Reshaping a nanobody against a putative superoxide dismutase

The surface this nanobody covers is mostly helical: two stretches of helix, mixing charged, polar and nonpolar side chains, with some loop residues beside them. It belongs to a putative superoxide dismutase from Weeksellaceae, and the sequence shown may be just one domain of that protein.

Target: MKKIKFLFTVMAVFFMSQVVSAQTSEWKEKTEFHKVMSQTFHPAEEGNFAPIKSRIDEMETKAVAFKNSEIPADFGNKDAIKKSLKKLVKETKAFNKKIKSGASDEALKNDFMALHDTFHTIVGLCKAEDEHEH

Starting nanobody: QVQLQESGGGLVQAGGSLRLSCVASGRISSSDLSVWFRQAPGKERKFVAAIAGGNIIYAESVKGRFTISRDNAKNTVHLQMNSLKPEDTAVYYCHSWDRDTDKNYWGKGTQVTVSS

The two are predicted to dock like this:
């Protein structure tokens, strides 16, 4: 494990994740999925579905990687997070199929909102864990 | 700023029902995460149910018996608990995560006791 404890002892130095107690572990697969979600969902909120249509395969790949990754040890809501990750993958795959079938933007809107809600449930469960673990 | 108040707990016989409510003193968006947790005496606090927008998640032990819902007009989240079992006995806590401000809020809890 790459410990970055020394980096936190220097003024203005930032820490790369390692510690069960020193900071919340970085969850690379969550961060990577979040990036794809935000970069595709914000345009869709404005009516532009071209980004999600072009990137849905990437989103599915990252959803699967997210589900298959190890939940950092400092999270306590692991069962709820695992259930939500299974749902995220299922919904992303279904959404991908719907996009590939040529569904209109209007037909895709509710499904993308549901997918976004599922991801934010995961984020919120992680946040509840972080405050509880103090 | 936001304060959460649970209500609706009490003593009930096995097989009975209770409806818990969590009222927020401030604004809670429908897109915010609301969670019910429970903690039995001497046990860790455990997840029960969550709602964010249209997404709902249940712990396996309560699925099919408990229903979480939100009344945005009243800033209230409910937990309908049916077919209650003695193992459902716990203090039930309401939790809210405001995704815009990244702030977490907890209620003080309400006792649910299920007798045989």
């Amino acid at each position: 494990m790459k410990k970055i404890k020394f980096l936190f002892t220097v003024m203005a130095v930032f820490f790369m994740s390692q510690v069960v107690s020193a900071q919340t572990s970085e969850w690379k697969e969550k961060t990577e999925f979040h990036k794809v979600m935000s970069q595709t969902f914000h345009p869709a909120e404005e009516g532009n579905f071209a980004p999600i249509k072009s990137r849905i395969d990437e989103m599915e790949t990252k959803a699967v990687a997210f589900k298959n990754s190890e939940i950092p040890a400092d999270f306590g809501n692991k069962d709820a997070i695992k259930k939500s990750l299974k749902k995220l993958v299922k919904e992303t795959k279904a959404f991908n199929k719907k996009i590939k079938s040529g569904a209109s933007d209007e037909a895709l809107k509710n499904d993308f909102m549901a997918l976004h809600d599922t991801f934010h449930t995961i984020v919120g469960l992680c946040k509840a864990e972080d405050e509880h673990e103090h | 700023q936001v304060q959460l108040q649970e209500s609706g707990g009490g003593l009930v016989q096995a097989g009975g029902s209770l409806r818990l409510s969590c009222v927020a003193s401030g604004r809670i968006s429908s897109s915010d995460l609301s969670v019910w947790f429970r903690q039995a005496p001497g046990k860790e606090r455990k997840f029960v149910a969550a709602i964010a927008g249209g997404n709902i998640i249940y712990a396996e032990s309560v699925k099919g018996r408990f229903t979480i819902s939100r009344d945005n007009a009243k800033n209230t989240v409910h937990l309908q608990m049916n077919s209650l079992k003695p193992e459902d006995t716990a203090v039930y806590y309401c939790h809210s995560w405001d995704r815009d401000t990244d702030k977490n809020y907890w209620g003080k809890g309400t006792q649910v006791t299920v007798s045989s």

Residues are numbered sequentially along each chain, not by an antibody scheme. Every replacement is in the binder, and each variant is built on and compared with the best design so far, called the reference. All structures and outcomes here are computational predictions about the interface, not measurements.

1. Problem: What does I57V, which shortens a CDR2 side chain by one carbon, do to the starting design? Solution: The variant ranks lower. Binder I57 rests against target T121, and with valine the complex can no longer be modelled with confidence. The extra carbon may help seat the loop in this design, but no reliable structure shows what is lost. Isoleucine stays.

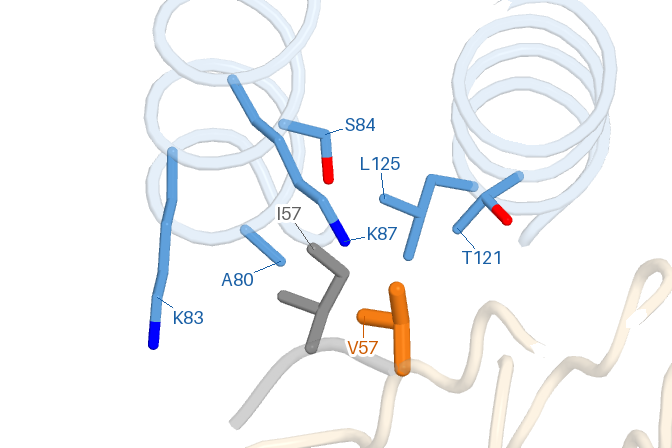
I57V near target K83, S84 and T121, with the old side chain in gray, the new one in orange and target residues in blue. In every panel, a dashed line is a polar contact in that particular model; the discussion ignores those that don't recur across predictions.

2. Problem: How does D102G, which removes an acidic side chain from CDR3, compare? Solution: It comes out about even in the prediction. Binder D102 lies against target K127 and forms a salt bridge with it, whereas glycine makes no lasting contact. Binder N104 also stops resting against target E131. The contacts do not explain why these losses cost so little, and the reference is unchanged.

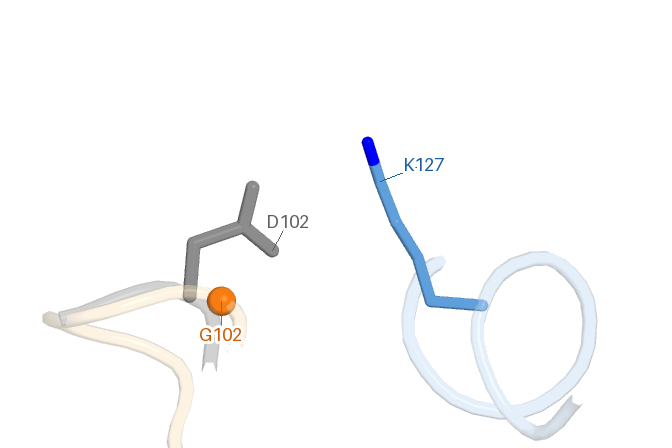
D102G beside target K127.

3. Problem: What follows from L33Y, which puts an aromatic ring in CDR1? Solution: The replacement is predicted to diminish binding. Binder L33 nestles against target T121 and G124, where glycine's lack of a side chain lets it approach the helix closely. The tyrosine variant has no dependable placement, perhaps because the rigid ring fits this spot poorly. Leucine is kept.

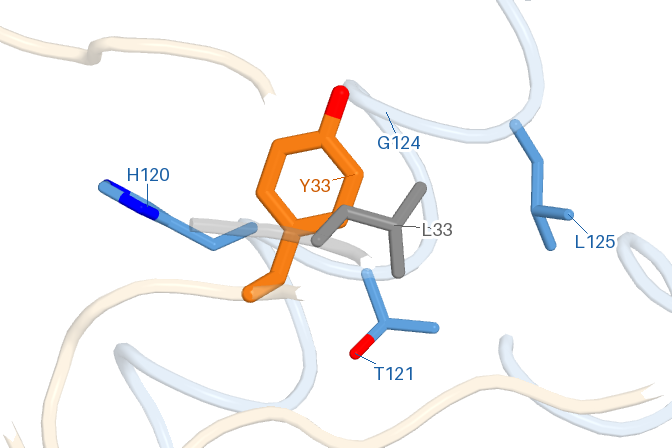
L33Y with target H120, T121, G124 and L125.

4. Problem: What is the effect of G54S, which adds a small polar side chain to CDR2? Solution: The variant comes out far ahead in the prediction. Glycine and serine both make a backbone hydrogen bond to target D117, so the contacts do not account for the gain. Serine might steady this particular version of the loop, being less flexible than glycine. G54S enters the reference.

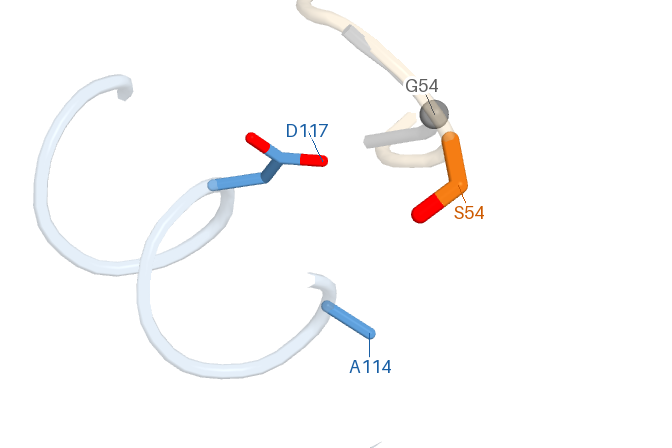
G54S near target A114 and D117.

5. Problem: How does Y58H/R99Y, with one replacement in CDR2 and one in CDR3, fare? Solution: It is expected to be a weaker binder. Binder Y58 only grazes target K83, while H58 makes a backbone hydrogen bond to it. Tyrosine at 99 leans on target H120 as arginine does, and binder I57 gains contact with target S84. Added contacts evidently do not guarantee a better design. The loss cannot be assigned to either replacement, and both are dropped.

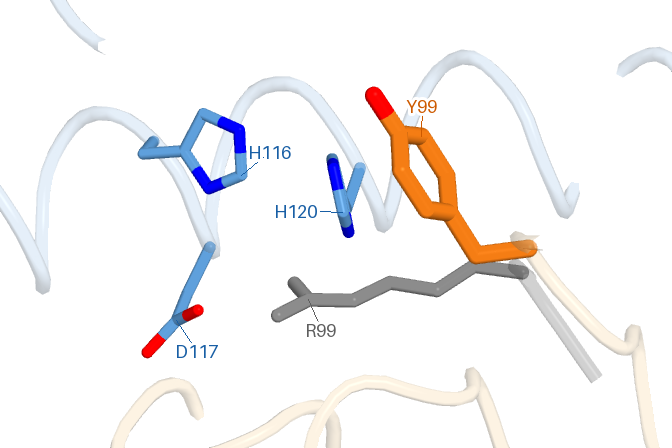
R99Y with target H116, D117 and H120.

6. Problem: What about Y58K/D98L, which adds a positive charge to CDR2 and removes a negative one from CDR3? Solution: The pair is predicted to boost binding. Binder K58 brushes target K83 as lightly as tyrosine does, and neither aspartate nor leucine at 98 holds a contact with the target. An indirect effect on charge or loop shape is possible, but neither replacement can be singled out. Both are carried forward.

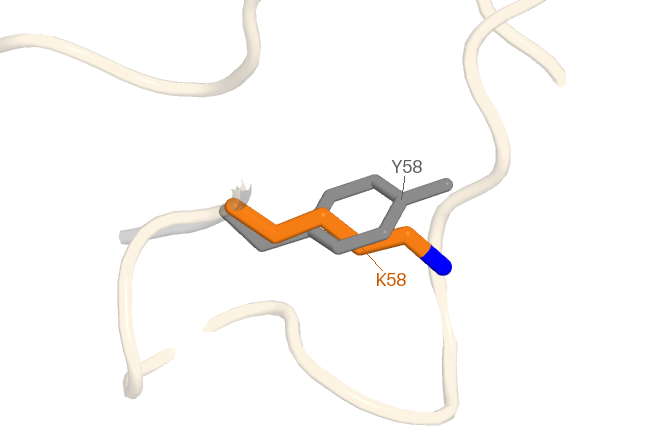
Y58K, with no target residue near enough to be drawn.

7. Problem: What happens when R99L puts a shorter, nonpolar side chain in CDR3? Solution: The variant ranks far lower. In the current reference, binder R99 both lies against target H120 and hydrogen-bonds to it. Leucine has no polar group for such a bond, and the modelled complex becomes uncertain. Arginine's reach and polar tip plausibly suit this histidine, and R99 remains.

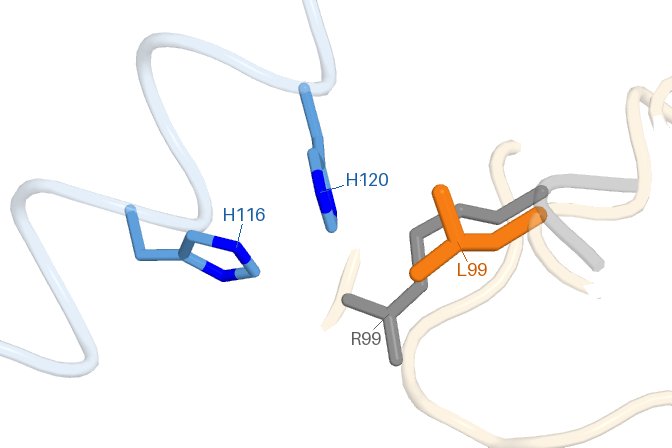
R99L near target H116 and H120.

8. Problem: How does L33I/G53L, which shifts a branch point in CDR1 and adds bulk to CDR2, perform? Solution: It is predicted to bind far worse. In the reference, binder L33 sits against target T121 and G124, and G53 just skims target D117. The variant yields no trustworthy binding arrangement. Isoleucine may fit the helix poorly, or leucine at 53 may crowd the interface or distort the loop; the pair cannot tell us which. Neither is adopted.

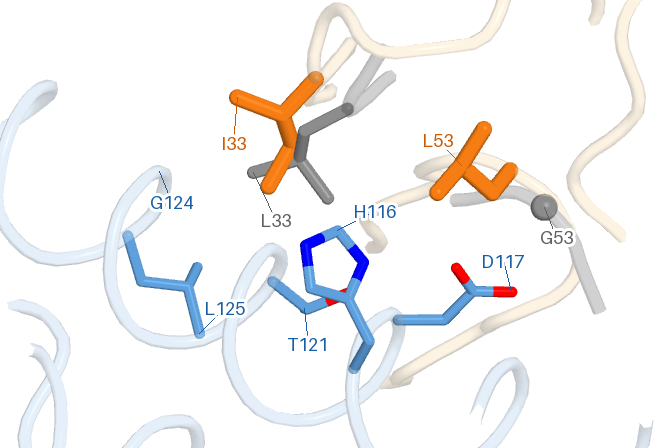
L33I/G53L with target D117, T121, G124 and L125.

9. Problem: What does A52L, which enlarges a nonpolar side chain in CDR2, do? Solution: It is expected to be a much stronger binder. Binder A52 hardly reaches target D117 and T121, whereas leucine settles against D117 and H120. It probably fills space that alanine leaves empty, since even polar residues offer carbon surfaces for a leucine to lie on. The reference now carries G54S, Y58K, D98L and A52L.

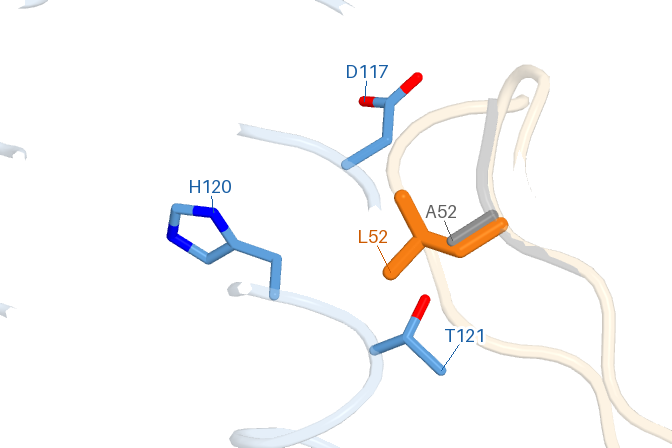
A52L with target D117, H120 and T121.

10. Problem: What results from L52V/S54G, which makes two CDR2 residues smaller? Solution: The variant comes out far behind in the prediction. Binder V52 keeps contact with target H120 but meets T121 in place of D117. In this reference, binder S54 has a side-chain hydrogen bond to D117 as well as the backbone bond, and glycine keeps only the latter. Both replacements loosen the hold on D117, so this variant alone cannot divide the blame. The reference stands.

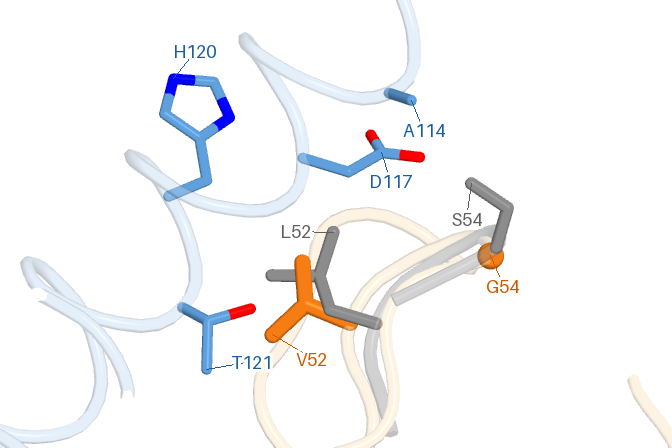
L52V/S54G with target A114, D117, H120 and T121.

11. Problem: How does L52H, which brings a polar ring into CDR2, compare? Solution: It ranks much lower. Like valine, binder H52 touches target H120 and T121 but not D117. Elsewhere, binder L33 loses target T121 and framework F47 loses target L125. Alanine, valine and histidine all fail to lie snugly against D117, which suggests that leucine's particular shape matters here. L52 stays.

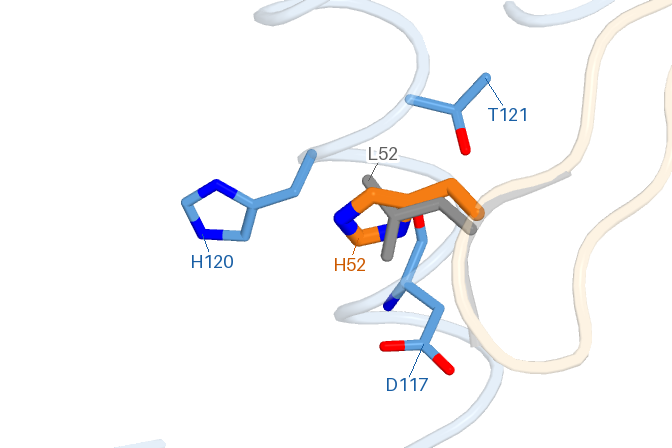
L52H with target D117, H120 and T121.

12. Problem: What is the outcome of D102A, which leaves a methyl group at this CDR3 position? Solution: The variant is predicted to bind worse. Binder A102 gives up both the salt bridge and the close contact with target K127. Glycine loses the same interactions in variant 2 at no clear cost, so the missing charge pair cannot be the whole explanation. The changed reference, or glycine's greater backbone freedom, may account for the difference. D102 is retained.

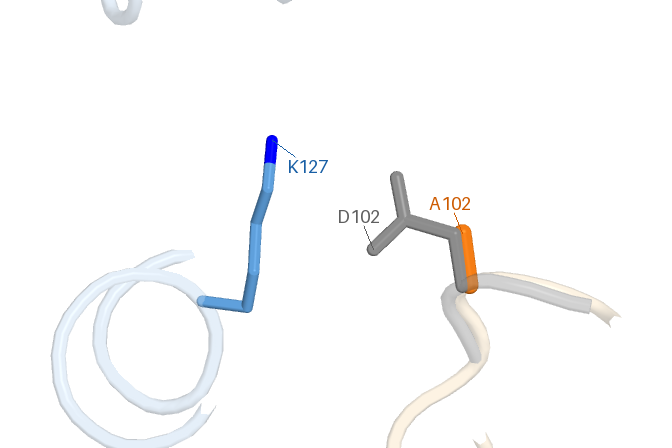
D102A beside target K127.

13. Problem: What does S54G do by itself in the current reference? Solution: It ranks about the same. Binder G54 keeps the backbone hydrogen bond to target D117 and loses the side-chain one. This points to L52V, alone or in combination, as the source of the drop in variant 10. It also suggests that serine's advantage in variant 4 depends on the rest of the binder, perhaps fading once L52 supports the loop. The reference keeps serine.

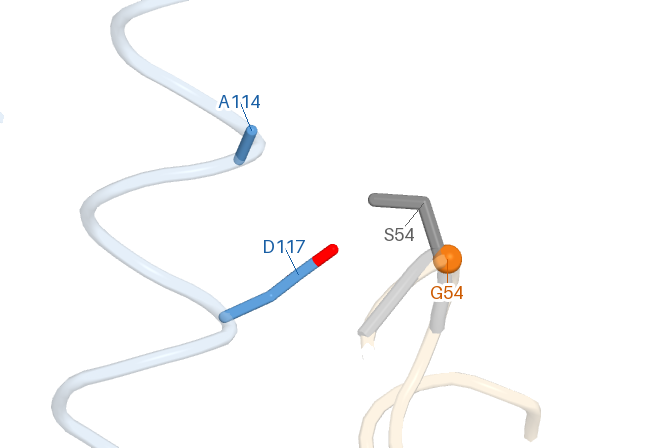
S54G near target A114 and D117.

14. Problem: How does I57V fare when made in the current reference? Solution: Predicted binding is essentially unchanged. Binder I57 now lies against target K83 and S84, rather than T121 as at the start. Valine retains K83 and loses S84, while binder W106 gains contact with target H132. The different surroundings may explain why the replacement that ranks lower in variant 1 is tolerated here. I57 stays.

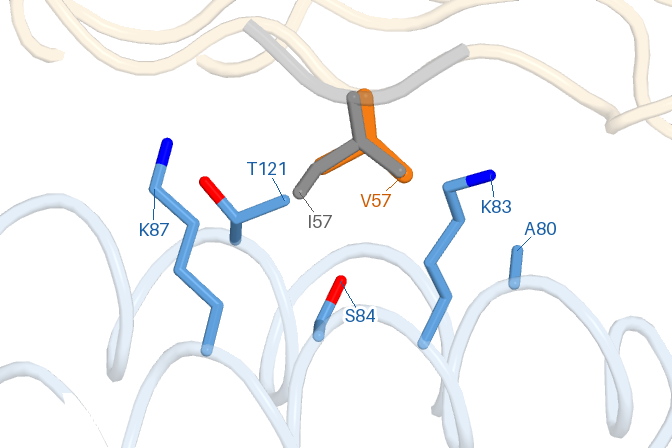
I57V with target A80, K83, S84, K87 and T121.

15. Problem: What comes of K58Y/W97Y, which restores the original residue at 58 and shrinks an aromatic ring in CDR3? Solution: The variant comes out roughly level in the prediction. Either residue at binder position 58 only glances off target K83. Binder Y97 covers target G124 and K127 but misses V123, which tryptophan reaches. Binder F47 also loses target L125, and D102 no longer lies against K127. A smaller ring seems workable, although the two replacements could offset each other. Neither is carried forward.

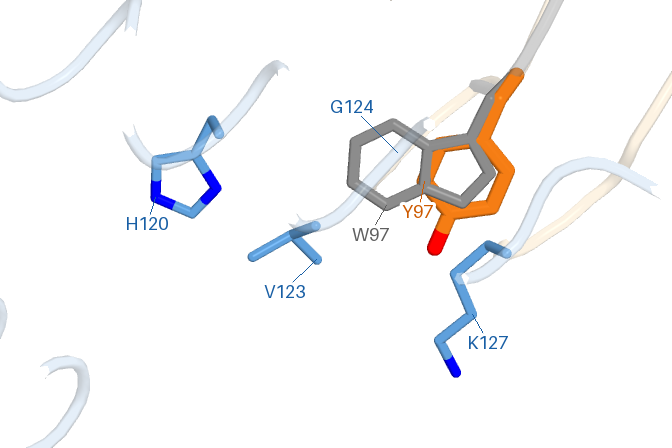
W97Y with target H120, V123, G124 and K127.

16. Problem: What is the effect of N55Y, which exchanges a small amide for a large ring in CDR2? Solution: It is predicted to diminish binding. Binder N55 hydrogen-bonds to target K87, T118 and T121 and lies against D117 and T118. Tyrosine instead bonds to S84 and rests against S84, K87 and T121, while binder S54 loses its hydrogen bonds to D117. Binder F37, I57 and K58 gain contacts with target A128, A80 and K83, respectively, but these apparently do not compensate. A compact amide that both donates and accepts hydrogen bonds seems better suited here, and N55 stays.

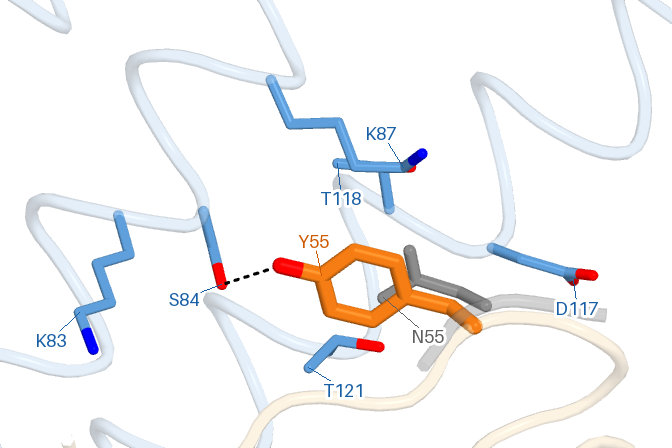
N55Y with target S84, K87, D117, T118 and T121.

17. Problem: What does N104S, a smaller polar residue in CDR3, change? Solution: The variant is expected to bind about as well as the reference. Binder N104 hydrogen-bonds to the backbone of target K127, whereas serine touches target E131. This position near the end of the helix seems able to trade one contact for another. The reference is unaltered.

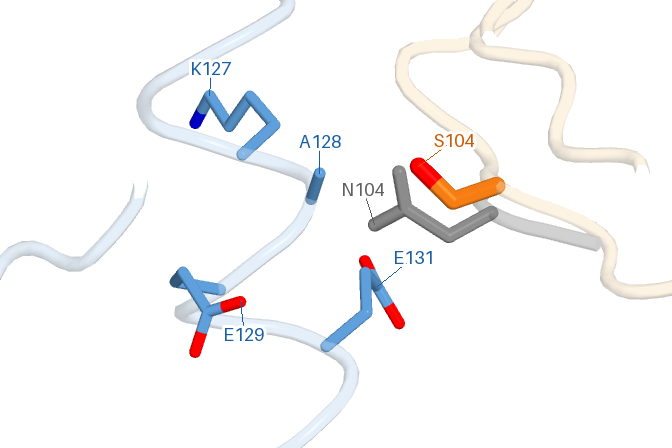
N104S with target K127, A128, E129 and E131.

18. Problem: How does I56L, which exchanges one CDR2 side chain for its isomer, compare? Solution: It ranks level with the reference. Binder I56 makes a backbone hydrogen bond to target K87, while L56 has only marginal contact with that lysine. The bond appears dispensable here, and the similar side chains may be largely interchangeable. Isoleucine is kept.

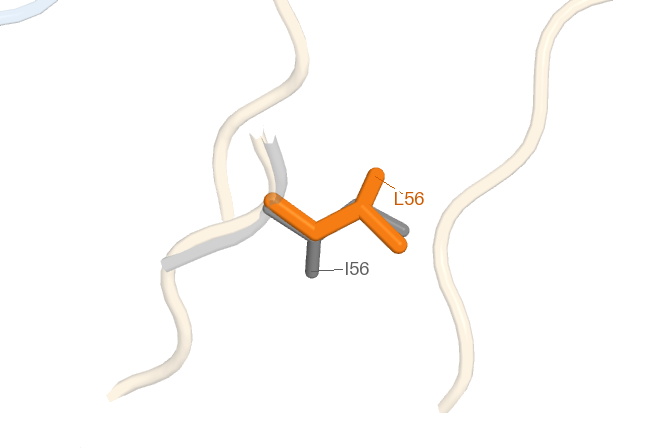
I56L, with no target residue close enough to be drawn.

The best design overall is variant 9, which carries A52L/G54S/Y58K/D98L. It ranks far higher than the starting nanobody, and its interface is predicted with confidence.

Final nanobody: QVQLQESGGGLVQAGGSLRLSCVASGRISSSDLSVWFRQAPGKERKFVAAILGSNIIKAESVKGRFTISRDNAKNTVHLQMNSLKPEDTAVYYCHSWLRDTDKNYWGKGTQVTVSS

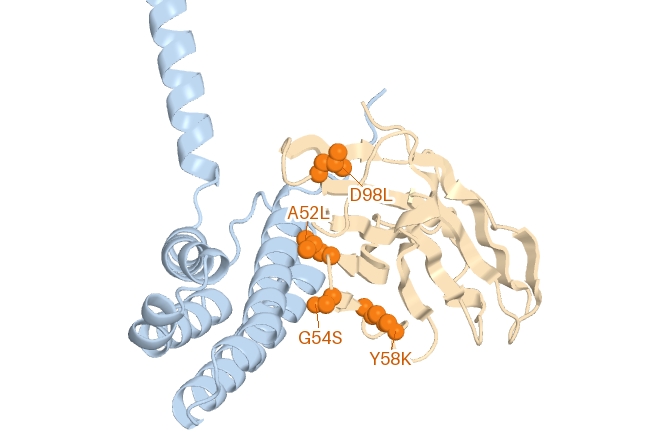
The whole final complex, with the target in pale blue, the binder in pale orange and the side chains that differ from the start as orange spheres.

The predictions favor a binder that fits closely along the target helix from D117 to K127. The clearest preferences are leucine at binder position 52, against target D117 and H120, and asparagine at 55, bonded to target K87, T118 and T121. They also favor leucine at 33, over target T121, G124 and L125, and the long polar arginine at 99, beside target H120. Serine at 54 helps greatly in the starting design, though glycine does about as well once the other replacements are present.

Around this core, an aromatic residue at binder position 97 covers target G124 and K127, and aspartate at 102 is a sound partner for K127, if not always a necessary one. Framework F37, F47 and E60 meet target N77, A80/L125 and K83, respectively, but are untested. K58 and L98 help as a pair without a clear contact to explain it, while positions 56, 57 and 104 accept conservative replacements in the final design.

The predictions argue against tyrosine at 33 or 55, histidine at 52, leucine at 99 and alanine at 102, and probably against valine at 52. They also disfavor the pairs L33I/G53L and Y58H/R99Y. Above all, they favor side chains that fit around target D117, H120 and T121 without displacing their neighbors.